Engineer: The target is the DNA mismatch repair protein MutS from Opitutae, possibly a single domain of it: MSDNPDDPIEFEINGELDLHTFRPQEVGELVPDYIGLCLEKEITRVRIIHGKGIGTLRETVHAILKKDGRVKDFYLADQTEGGWGATIAFLQKQ

The starting antibody Fv, numbered sequentially along each chain: VH: QVQLQHSGGGLEQPGGSLRISCAASGFTGVFSRDSWVRQAPGKGLQWVSTIKNIFGTSHYADSVRGRFTVSRDTSKNMVYLQMNSLRVEDTALYYCVKGHSDQYFWGQGTLVTVSS VL: DIQMTQSPATLSVSPGETVTLSCRASQSVIGFLAWYRHKAGQAPMILVSGASDRQSGAPARFSGSGYGTEFTLTITSLQSEDFAVYYCLQTLFYPRTFGQGTKVEVK

Predicted structure:
């Protein structure tokens, strides 16, 4: 971990986004940008990890996905896809 | 304690260039978002640009895209706004805004005046 | 771009009153809405983020509500420092867009 909170944080654009350490307000900055970057790389299936906790982060992620026109469909992952701590989203170019 | 200190600013001619900067310290957490917001004389607030430490993404208002560039030097805790091809309508008080977690902190602003 | 429309444009009130300010988005911003108070000569102060999450430095008399396209800020027992201009800001889409402001002035 860097000791400067402004240092670049490297996330690979590979279709997986781990949000479980972020607050709900922060995911509004992350999820739409990540969707755009995935589409630029022709990645149309993304796995968004929000955790199983009290569900607040999950609810925020789902509200964002429902309103984004680049999202065709999404669902909670089952046990074979990482369980209820993640959401699978399918993307389309607008 | 988050501290934001502006520098730069001043008078330029239309078509000129200016760089303004903001030094920021005292943050915790891992996700930082740095924004510039301006207020022209007698007008409301206008968002100008945002840069983030995750994904390396930057975003700009339509009125400045292609002319302004937001950047950071994290080794110096600095956020910059390079303003090229300045227009009279860019005259404003420019605020830096540091987003951290779900909190936002504002500097006191620096004045940029563009006139012949 | 998302247009944010605030009403009323100006509100004349006395100290101690309760006021409600409105902000309407041209399309849904879910709950990604912030409220700011801006006194002349000072930096804007964030009061509310996420439509209803009061910021730790904001006085308890401020509360926000709303979802989708319709949002309100309520100020109970208005104080002298609350005579200022108030802005809403949507924080879901780029470009980020402010409303045009509501001026709250002493009657």
């Amino acid at each position: 971990m860097s000791d400067n909170p402004d240092d670049p944080i490297e996330f690979e654009i590979n279709g997986e986004l781990d949000l479980h350490t972020f607050r709900p307000q922060e995911v509004g900055e992350l999820v739409p940008d990540y969707i755009g970057l995935c589409l630029e790389k022709e990645i149309t299936r993304v796995r968004i990890i929000h955790g199983k906790g009290i569900g607040t982060l999950r609810e925020t992620v789902h509200a964002i996905l429902k309103k984004d026109g680049r999202v065709k469909d999404f669902y909670l992952a089952d046990q074979t896809e990482g369980g209820w701590g993640a959401t699978i989203a399918f993307l389309q170019k607008q | 304690q988050v501290q934001l200190q502006h520098s730069g600013g001043g008078l330029e001619q239309p078509g000129g260039s200016l760089r303004i900067s903001c030094a920021a310290s005292g943050f915790t957490g891992v996700f930082s978002r740095d924004s510039w917001v301006r207020q022209a004389p007698g007008k409301g607030l206008q968002w100008v640009s945002t840069i983030k430490n995750i994904f390396g993404t930057s975003h700009y208002a339509d009125s400045v895209r292609g002319r302004f560039t937001v950047s950071r030097d994290t080794s110096k805790n600095m956020v910059y706004l390079q303003m090229n091809s300045l227009r009279v309508e860019d005259t404003a008080l420019y605020y830096c805004v540091k987003g951290h977690s779900d909190q936002y902190f504002w500097g006191q602003g620096t004045l940029v005046t563009v006139s012949s | 771009d998302i247009q944010m429309t605030q009403s009323p444009a100006t509100l004349s009130v006395s100290p101690g009153e309760t006021v409600t300010l409105s902000c309407r988005a041209s399309q849904s911003v879910i709950g990604f809405l912030a409220w700011y108070r801006h006194k002349a000569g000072q930096a804007p102060m964030i009061l509310v983020s996420g439509a209803s999450d009061r910021q730790s430095g904001a006085p308890a008399r401020f509360s926000g509500s709303g979802y989708g396209t319709e949002f309100t800020l309520t100020i109970t027992s208005l104080q002298s420092e609350d005579f200022a201009v108030y802005y809403c800001l949507q924080t879901l889409f780029y470009p980020r867009t402010f409303g045009q402001g509501t001026k709250v002035e002493v009657k």

Analyst: All structures here are modeled, so every effect on binding is a prediction, not a measurement.

Engineer: Is binding gained or reduced with lysine in place of VL Arg96?

Analyst: Gained, by prediction, so this becomes the running best. Both side chains form a salt bridge from CDR-L3 to Glu29 on a target helix. Lysine keeps that charge pairing, and the contacts don't reveal why it does better.

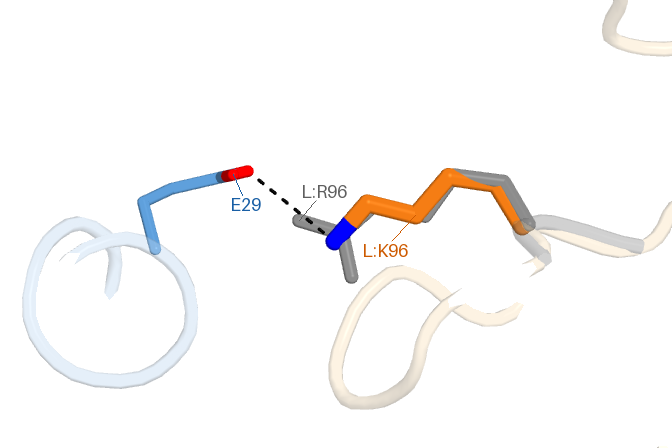
Lysine in place of VL Arg96 beside target Glu29, with the old binder overlaid on the new pose, the old side chain gray, the new one orange and the target blue. These views use one predicted model apiece and draw its polar contacts as dashes; the text follows the consensus of the predictions, so the two can differ.

Engineer: I'm thinking about leucine in place of VH Phe55, leucine in place of VL Ile30 and valine in place of VL Phe32. Worth it?

Analyst: Probably not; binding is predicted to fall sharply. In CDR-H2, Phe55 lies against target Phe11, Ile13, Leu30, Asp33, Tyr34 and Leu37, and leucine misses Ile13 and Tyr34. In CDR-L1, Val32 loses target Thr60, while Leu30 adds Thr60 and Ala63. Shrinking the aromatics may leave hydrophobic surface uncovered, but no replacement can be singled out.

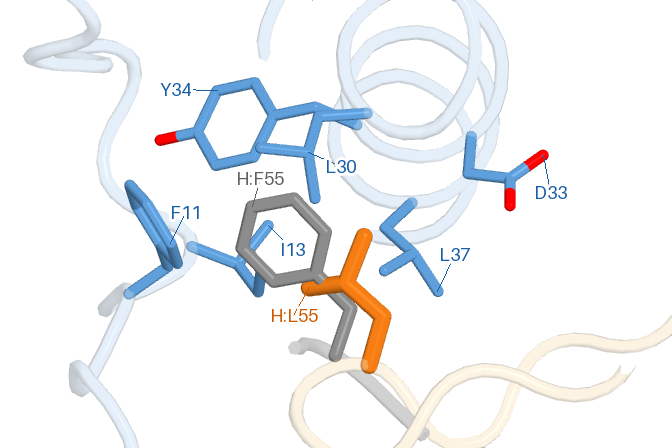
Leucine in place of VH Phe55, with target Phe11, Ile13, Leu30, Asp33, Tyr34 and Leu37.

Engineer: Would asparagine in place of VH Phe31 be a gain or a loss?

Analyst: A predicted loss. This CDR-H1 ring rests on Glu26, Glu29 and Leu30 of the target helix. Asparagine instead touches target Ile9 and hydrogen-bonds to the Pro5 backbone, apparently a poor trade for the ring's broad surface.

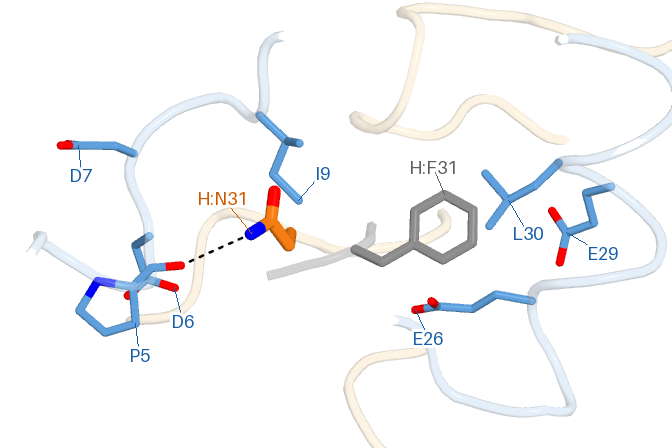
Asparagine in place of VH Phe31, with target Pro5, Ile9, Glu26, Glu29 and Leu30.

Engineer: In VH, does binding rise or fall with tyrosine in place of Phe55, aspartate in place of His59 and asparagine in place of Lys98?

Analyst: It is predicted to fall. Tyr55 lets go of target Asp33 and Tyr34. Asp59 swaps a hydrogen bond to Asp33 for a like charge beside it, and Asn98 gives up the salt bridge to target Asp6. Both charge changes seem ill suited to an acidic surface, though their shares are unknown.

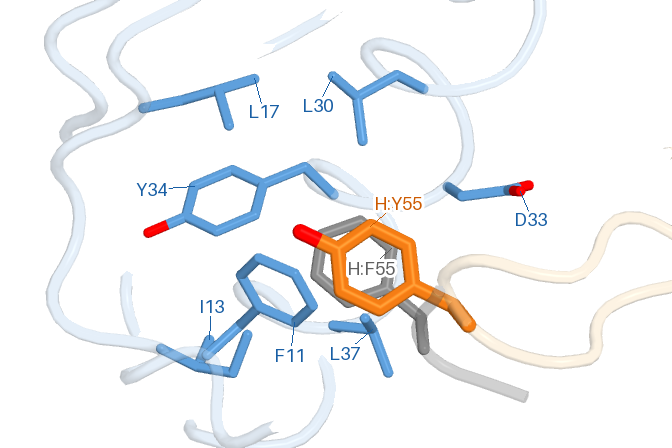
Tyrosine in place of VH Phe55, with target Phe11, Ile13, Leu30, Asp33, Tyr34 and Leu37.

Engineer: Is it worth combining lysine in place of VH Phe31, leucine in place of VL Phe32 and tryptophan in place of VL Leu92?

Analyst: Probably not; a large drop is predicted. Phe31 loses its known seat on the target helix. Beforehand, VL Phe32 meets target Pro24, Gln25 and Thr60, and VL Leu92 meets Ile64. The variant has no reliable modeled placement, so its contacts and the cause stay uncertain.

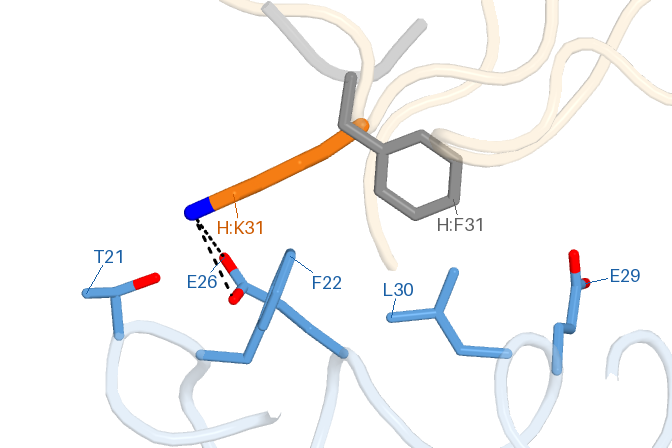
Lysine in place of VH Phe31, with target Phe22, Glu26, Glu29 and Leu30.

Engineer: Would tyrosine in place of VH Phe27 help or hurt?

Analyst: It is expected to hurt. This CDR-H1 residue only grazes the target, at Pro5 before and Asp6 after. However, VH Phe31 comes off target Glu26, Glu29 and Leu30, so the hydroxyl may act indirectly by disturbing the loop.

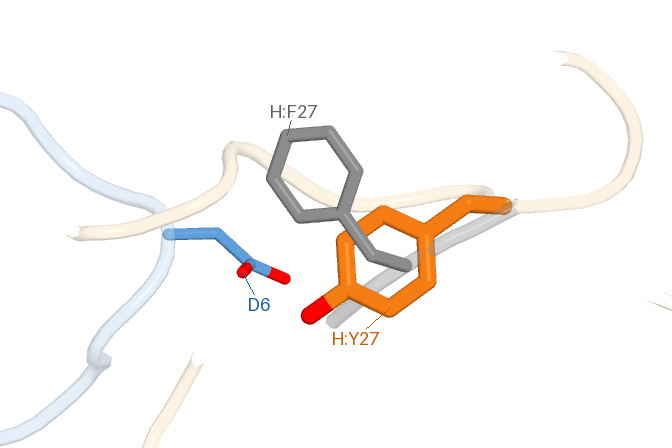
Tyrosine in place of VH Phe27 near target Asp6, with the old binder overlaid on the new pose.

Engineer: Is binding gained or reduced with leucine in place of VL Ile30 alone?

Analyst: Neither; the prediction is about the same, and isoleucine stays. Leucine keeps target Glu59 and adds Thr60, a small difference between similar side chains. That suggests the earlier steep fall involves the replacements at VH Phe55 or VL Phe32.

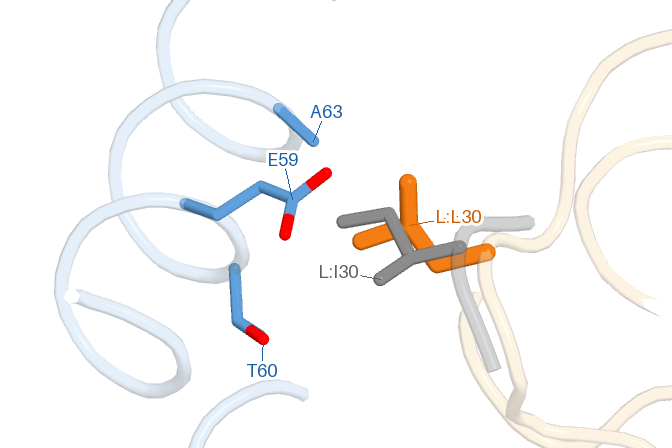
Leucine in place of VL Ile30, with target Glu59, Thr60 and Ala63.

Engineer: I'm considering histidine in place of VH Ser32. Worth it?

Analyst: Probably not; weaker binding is predicted. Serine hydrogen-bonds to target Asp6, whereas histidine lies against Arg23. Neighboring VH Phe31 also loses its helix contacts, so the larger side chain may rearrange CDR-H1.

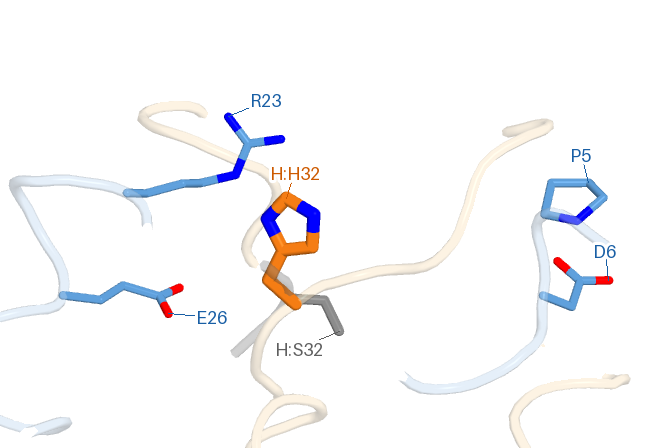
Histidine in place of VH Ser32, with target Pro5, Asp6, Arg23 and Glu26.

Engineer: Would leucine in place of VH Ile54 be a gain or a loss?

Analyst: A predicted gain, making this the running best. Isoleucine touches target Ile9, Phe11, Phe22 and Leu30, and leucine keeps only Ile9 and Leu30. Next door, VH Phe55 releases target Leu30 and Asp33 but gains a backbone hydrogen bond with Ile9. Moving the branch away from the backbone may let CDR-H2 settle better.

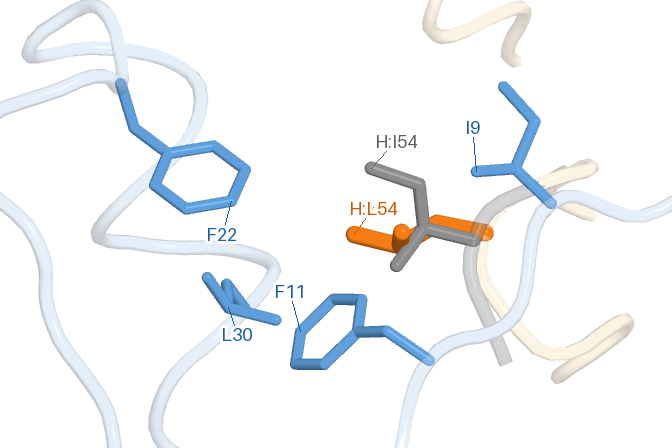
Leucine in place of VH Ile54, with target Ile9, Phe11, Phe22 and Leu30.

Engineer: Does binding go up or down with arginine in place of VH Phe31?

Analyst: Down, in the prediction. Arginine turns the ring's contact with target Glu26 into a salt bridge, but VH Ser32 loses target Asp6 and VH Arg33 loses Glu29. Complementary charge seems no substitute for the ring.

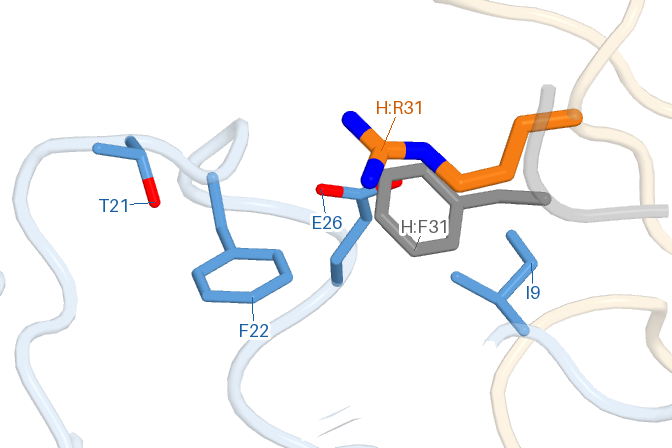
Arginine in place of VH Phe31, with target Ile9, Thr21, Phe22 and Glu26.

Engineer: Is tyrosine in place of VL Phe93 worth trying?

Analyst: Probably not; predicted binding is far weaker. This CDR-L3 phenylalanine leans on Ala63 and Lys67 of another target helix. With tyrosine, the complex can't be modeled with confidence, so contacts can't explain why a hydroxyl costs so much.

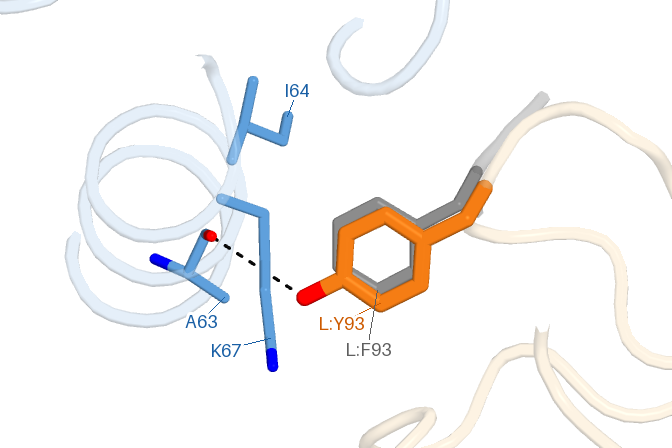
Tyrosine in place of VL Phe93, with target Ala63, Ile64 and Lys67.

Engineer: Would leucine in place of VH Phe31 be a gain or a loss?

Analyst: A large predicted loss. Leucine keeps target Glu26 and adds Phe22, but VH Asn53 loses its hydrogen bond to the target Asp7 backbone, and VH Leu54 leaves Ile9. Alongside the asparagine and arginine variants, this suggests the flat ring matters beyond hydrophobicity.

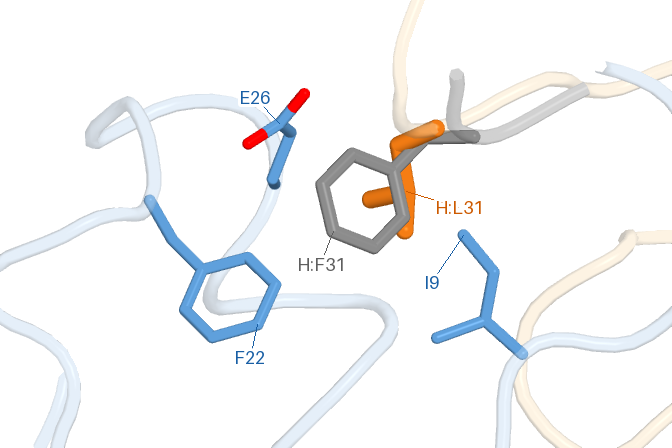
Leucine in place of VH Phe31, with target Ile9, Phe22 and Glu26.

Engineer: Is binding gained or reduced with tyrosine in place of VL Ile30?

Analyst: Greatly reduced, by prediction. The side chain moves from target Glu59 to Gly69, Arg70 and Gln94. VH Arg33 gains a salt bridge to target Glu29, while VH Lys52 loses its own. Since leucine is tolerated, the ring may be too bulky for the original spot.

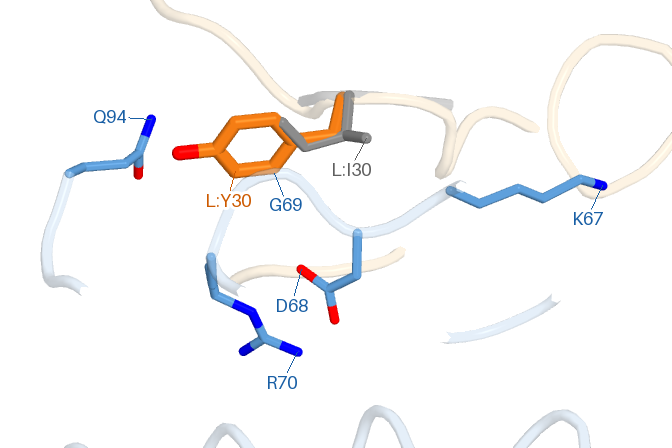
Tyrosine in place of VL Ile30 near target Gly69, Arg70 and Gln94, with the old binder overlaid on the new pose.

Engineer: I'm thinking about leucine in place of VH Lys52, histidine in place of VL Thr91 and glutamate in place of VL Phe93. Worth it?

Analyst: Probably, yes. A gain is predicted, and all three carry forward in the running best. In CDR-H2, Leu52 rests against target Glu29 and Asp33, giving up lysine's salt bridges. VL position 91 stays marginal, brushing target Gln25 instead of Glu29. Glu93 forms a salt bridge with target Lys67.

The binder also shifts: VH Arg33 pairs with target Glu26, VH Phe31 regains Leu30, and hydrogen bonds to target Pro5 and Asp6 disappear. The new charge pairs may offset those lost, but no single replacement earns the credit.

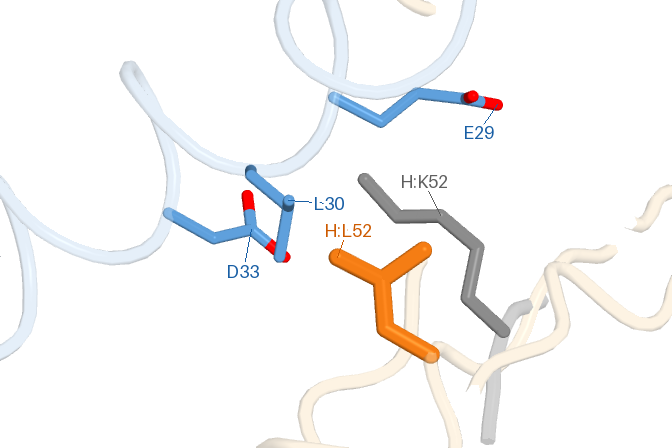
Leucine in place of VH Lys52, with target Glu29, Leu30 and Asp33.

Engineer: Would tryptophan in place of VL Tyr94 help or hurt?

Analyst: It is predicted to hurt. From CDR-L3, tyrosine only skims target Glu29 and Asp33, while tryptophan presses on Glu29 and hydrogen-bonds to Asp33. Yet VH Phe31 loses target Phe22, Glu26 and Leu30, which probably outweighs the local gain.

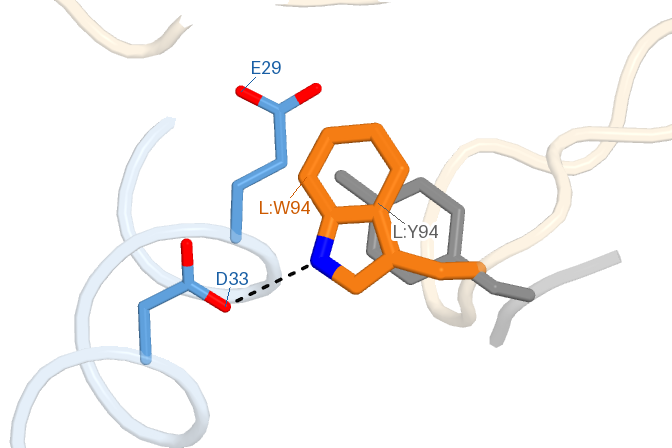
Tryptophan in place of VL Tyr94, with target Glu29 and Asp33.

Engineer: Is binding gained or reduced with phenylalanine in place of VH Leu54?

Analyst: Reduced, by prediction. Leucine now sits against target Phe11, whereas phenylalanine makes only glancing contact with Leu30, and VL Phe32 loses target Pro24. Shape seems to count for more than size here.

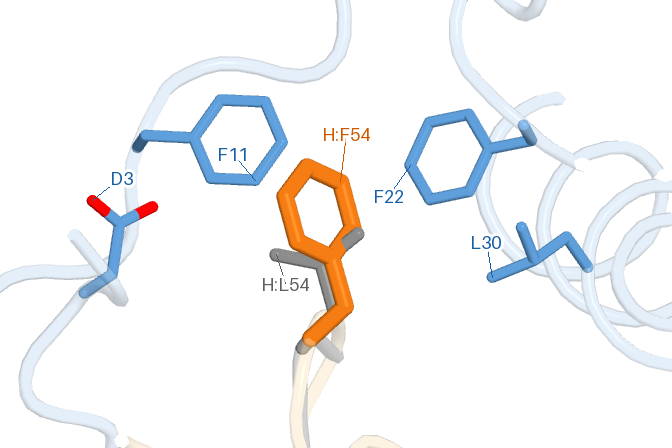
Phenylalanine in place of VH Leu54, with target Asp3, Phe11, Phe22 and Leu30.

Engineer: Which design is best overall?

Analyst: The one with VH Leu52 and Leu54 and VL His91, Glu93 and Lys96. It is predicted to bind far better than the start, with a confidently modeled interface: VH: QVQLQHSGGGLEQPGGSLRISCAASGFTGVFSRDSWVRQAPGKGLQWVSTILNLFGTSHYADSVRGRFTVSRDTSKNMVYLQMNSLRVEDTALYYCVKGHSDQYFWGQGTLVTVSS VL: DIQMTQSPATLSVSPGETVTLSCRASQSVIGFLAWYRHKAGQAPMILVSGASDRQSGAPARFSGSGYGTEFTLTITSLQSEDFAVYYCLQHLEYPKTFGQGTKVEVK

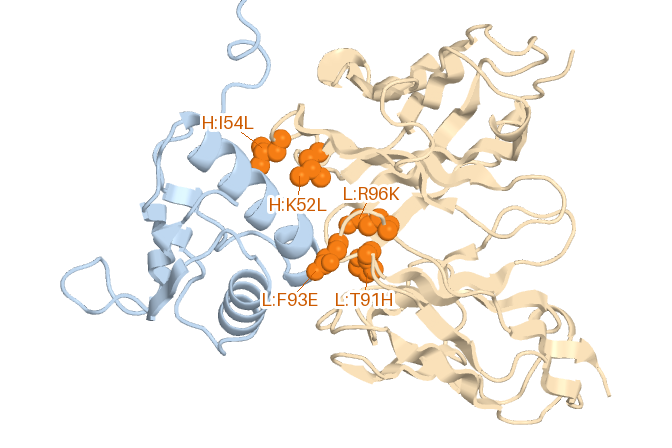
The final complex, with the target pale blue, the binder pale orange and side chains that differ from the start as orange spheres.

Engineer: What does this target want from a binder?

Analyst: The predictions favor hydrophobic cover along the target helix from Pro24 to Leu37 and its neighboring loops. That means phenylalanine at VH 31 over target Phe22, Glu26 and Leu30, and leucine at VH 54 against Phe11. They also favor keeping VH Phe55 over target Phe11, Leu30, Tyr34 and Leu37, and VL Phe32 by Pro24 and Thr60, though these two change only in combinations.

That helix's acids suit positive charges and hydrogen-bond donors: VH Arg33 for Glu26 and Glu29, VL Lys96 for Glu29, and VH Thr57 and His59 for Asp33. On the other target helix, the favored design sets a medium aliphatic side chain at VL 30 against Ala63 and Ile64, and pairs VL Glu93 with Lys67.

The predictions argue against replacing VH Phe31, enlarging VH 27, 32 or 54 or VL 94, putting tyrosine at VL 30 or 93, and probably placing an acid beside target Asp33. Above all, they disfavor gaining a local contact at the cost of VH Phe31's hold on the helix.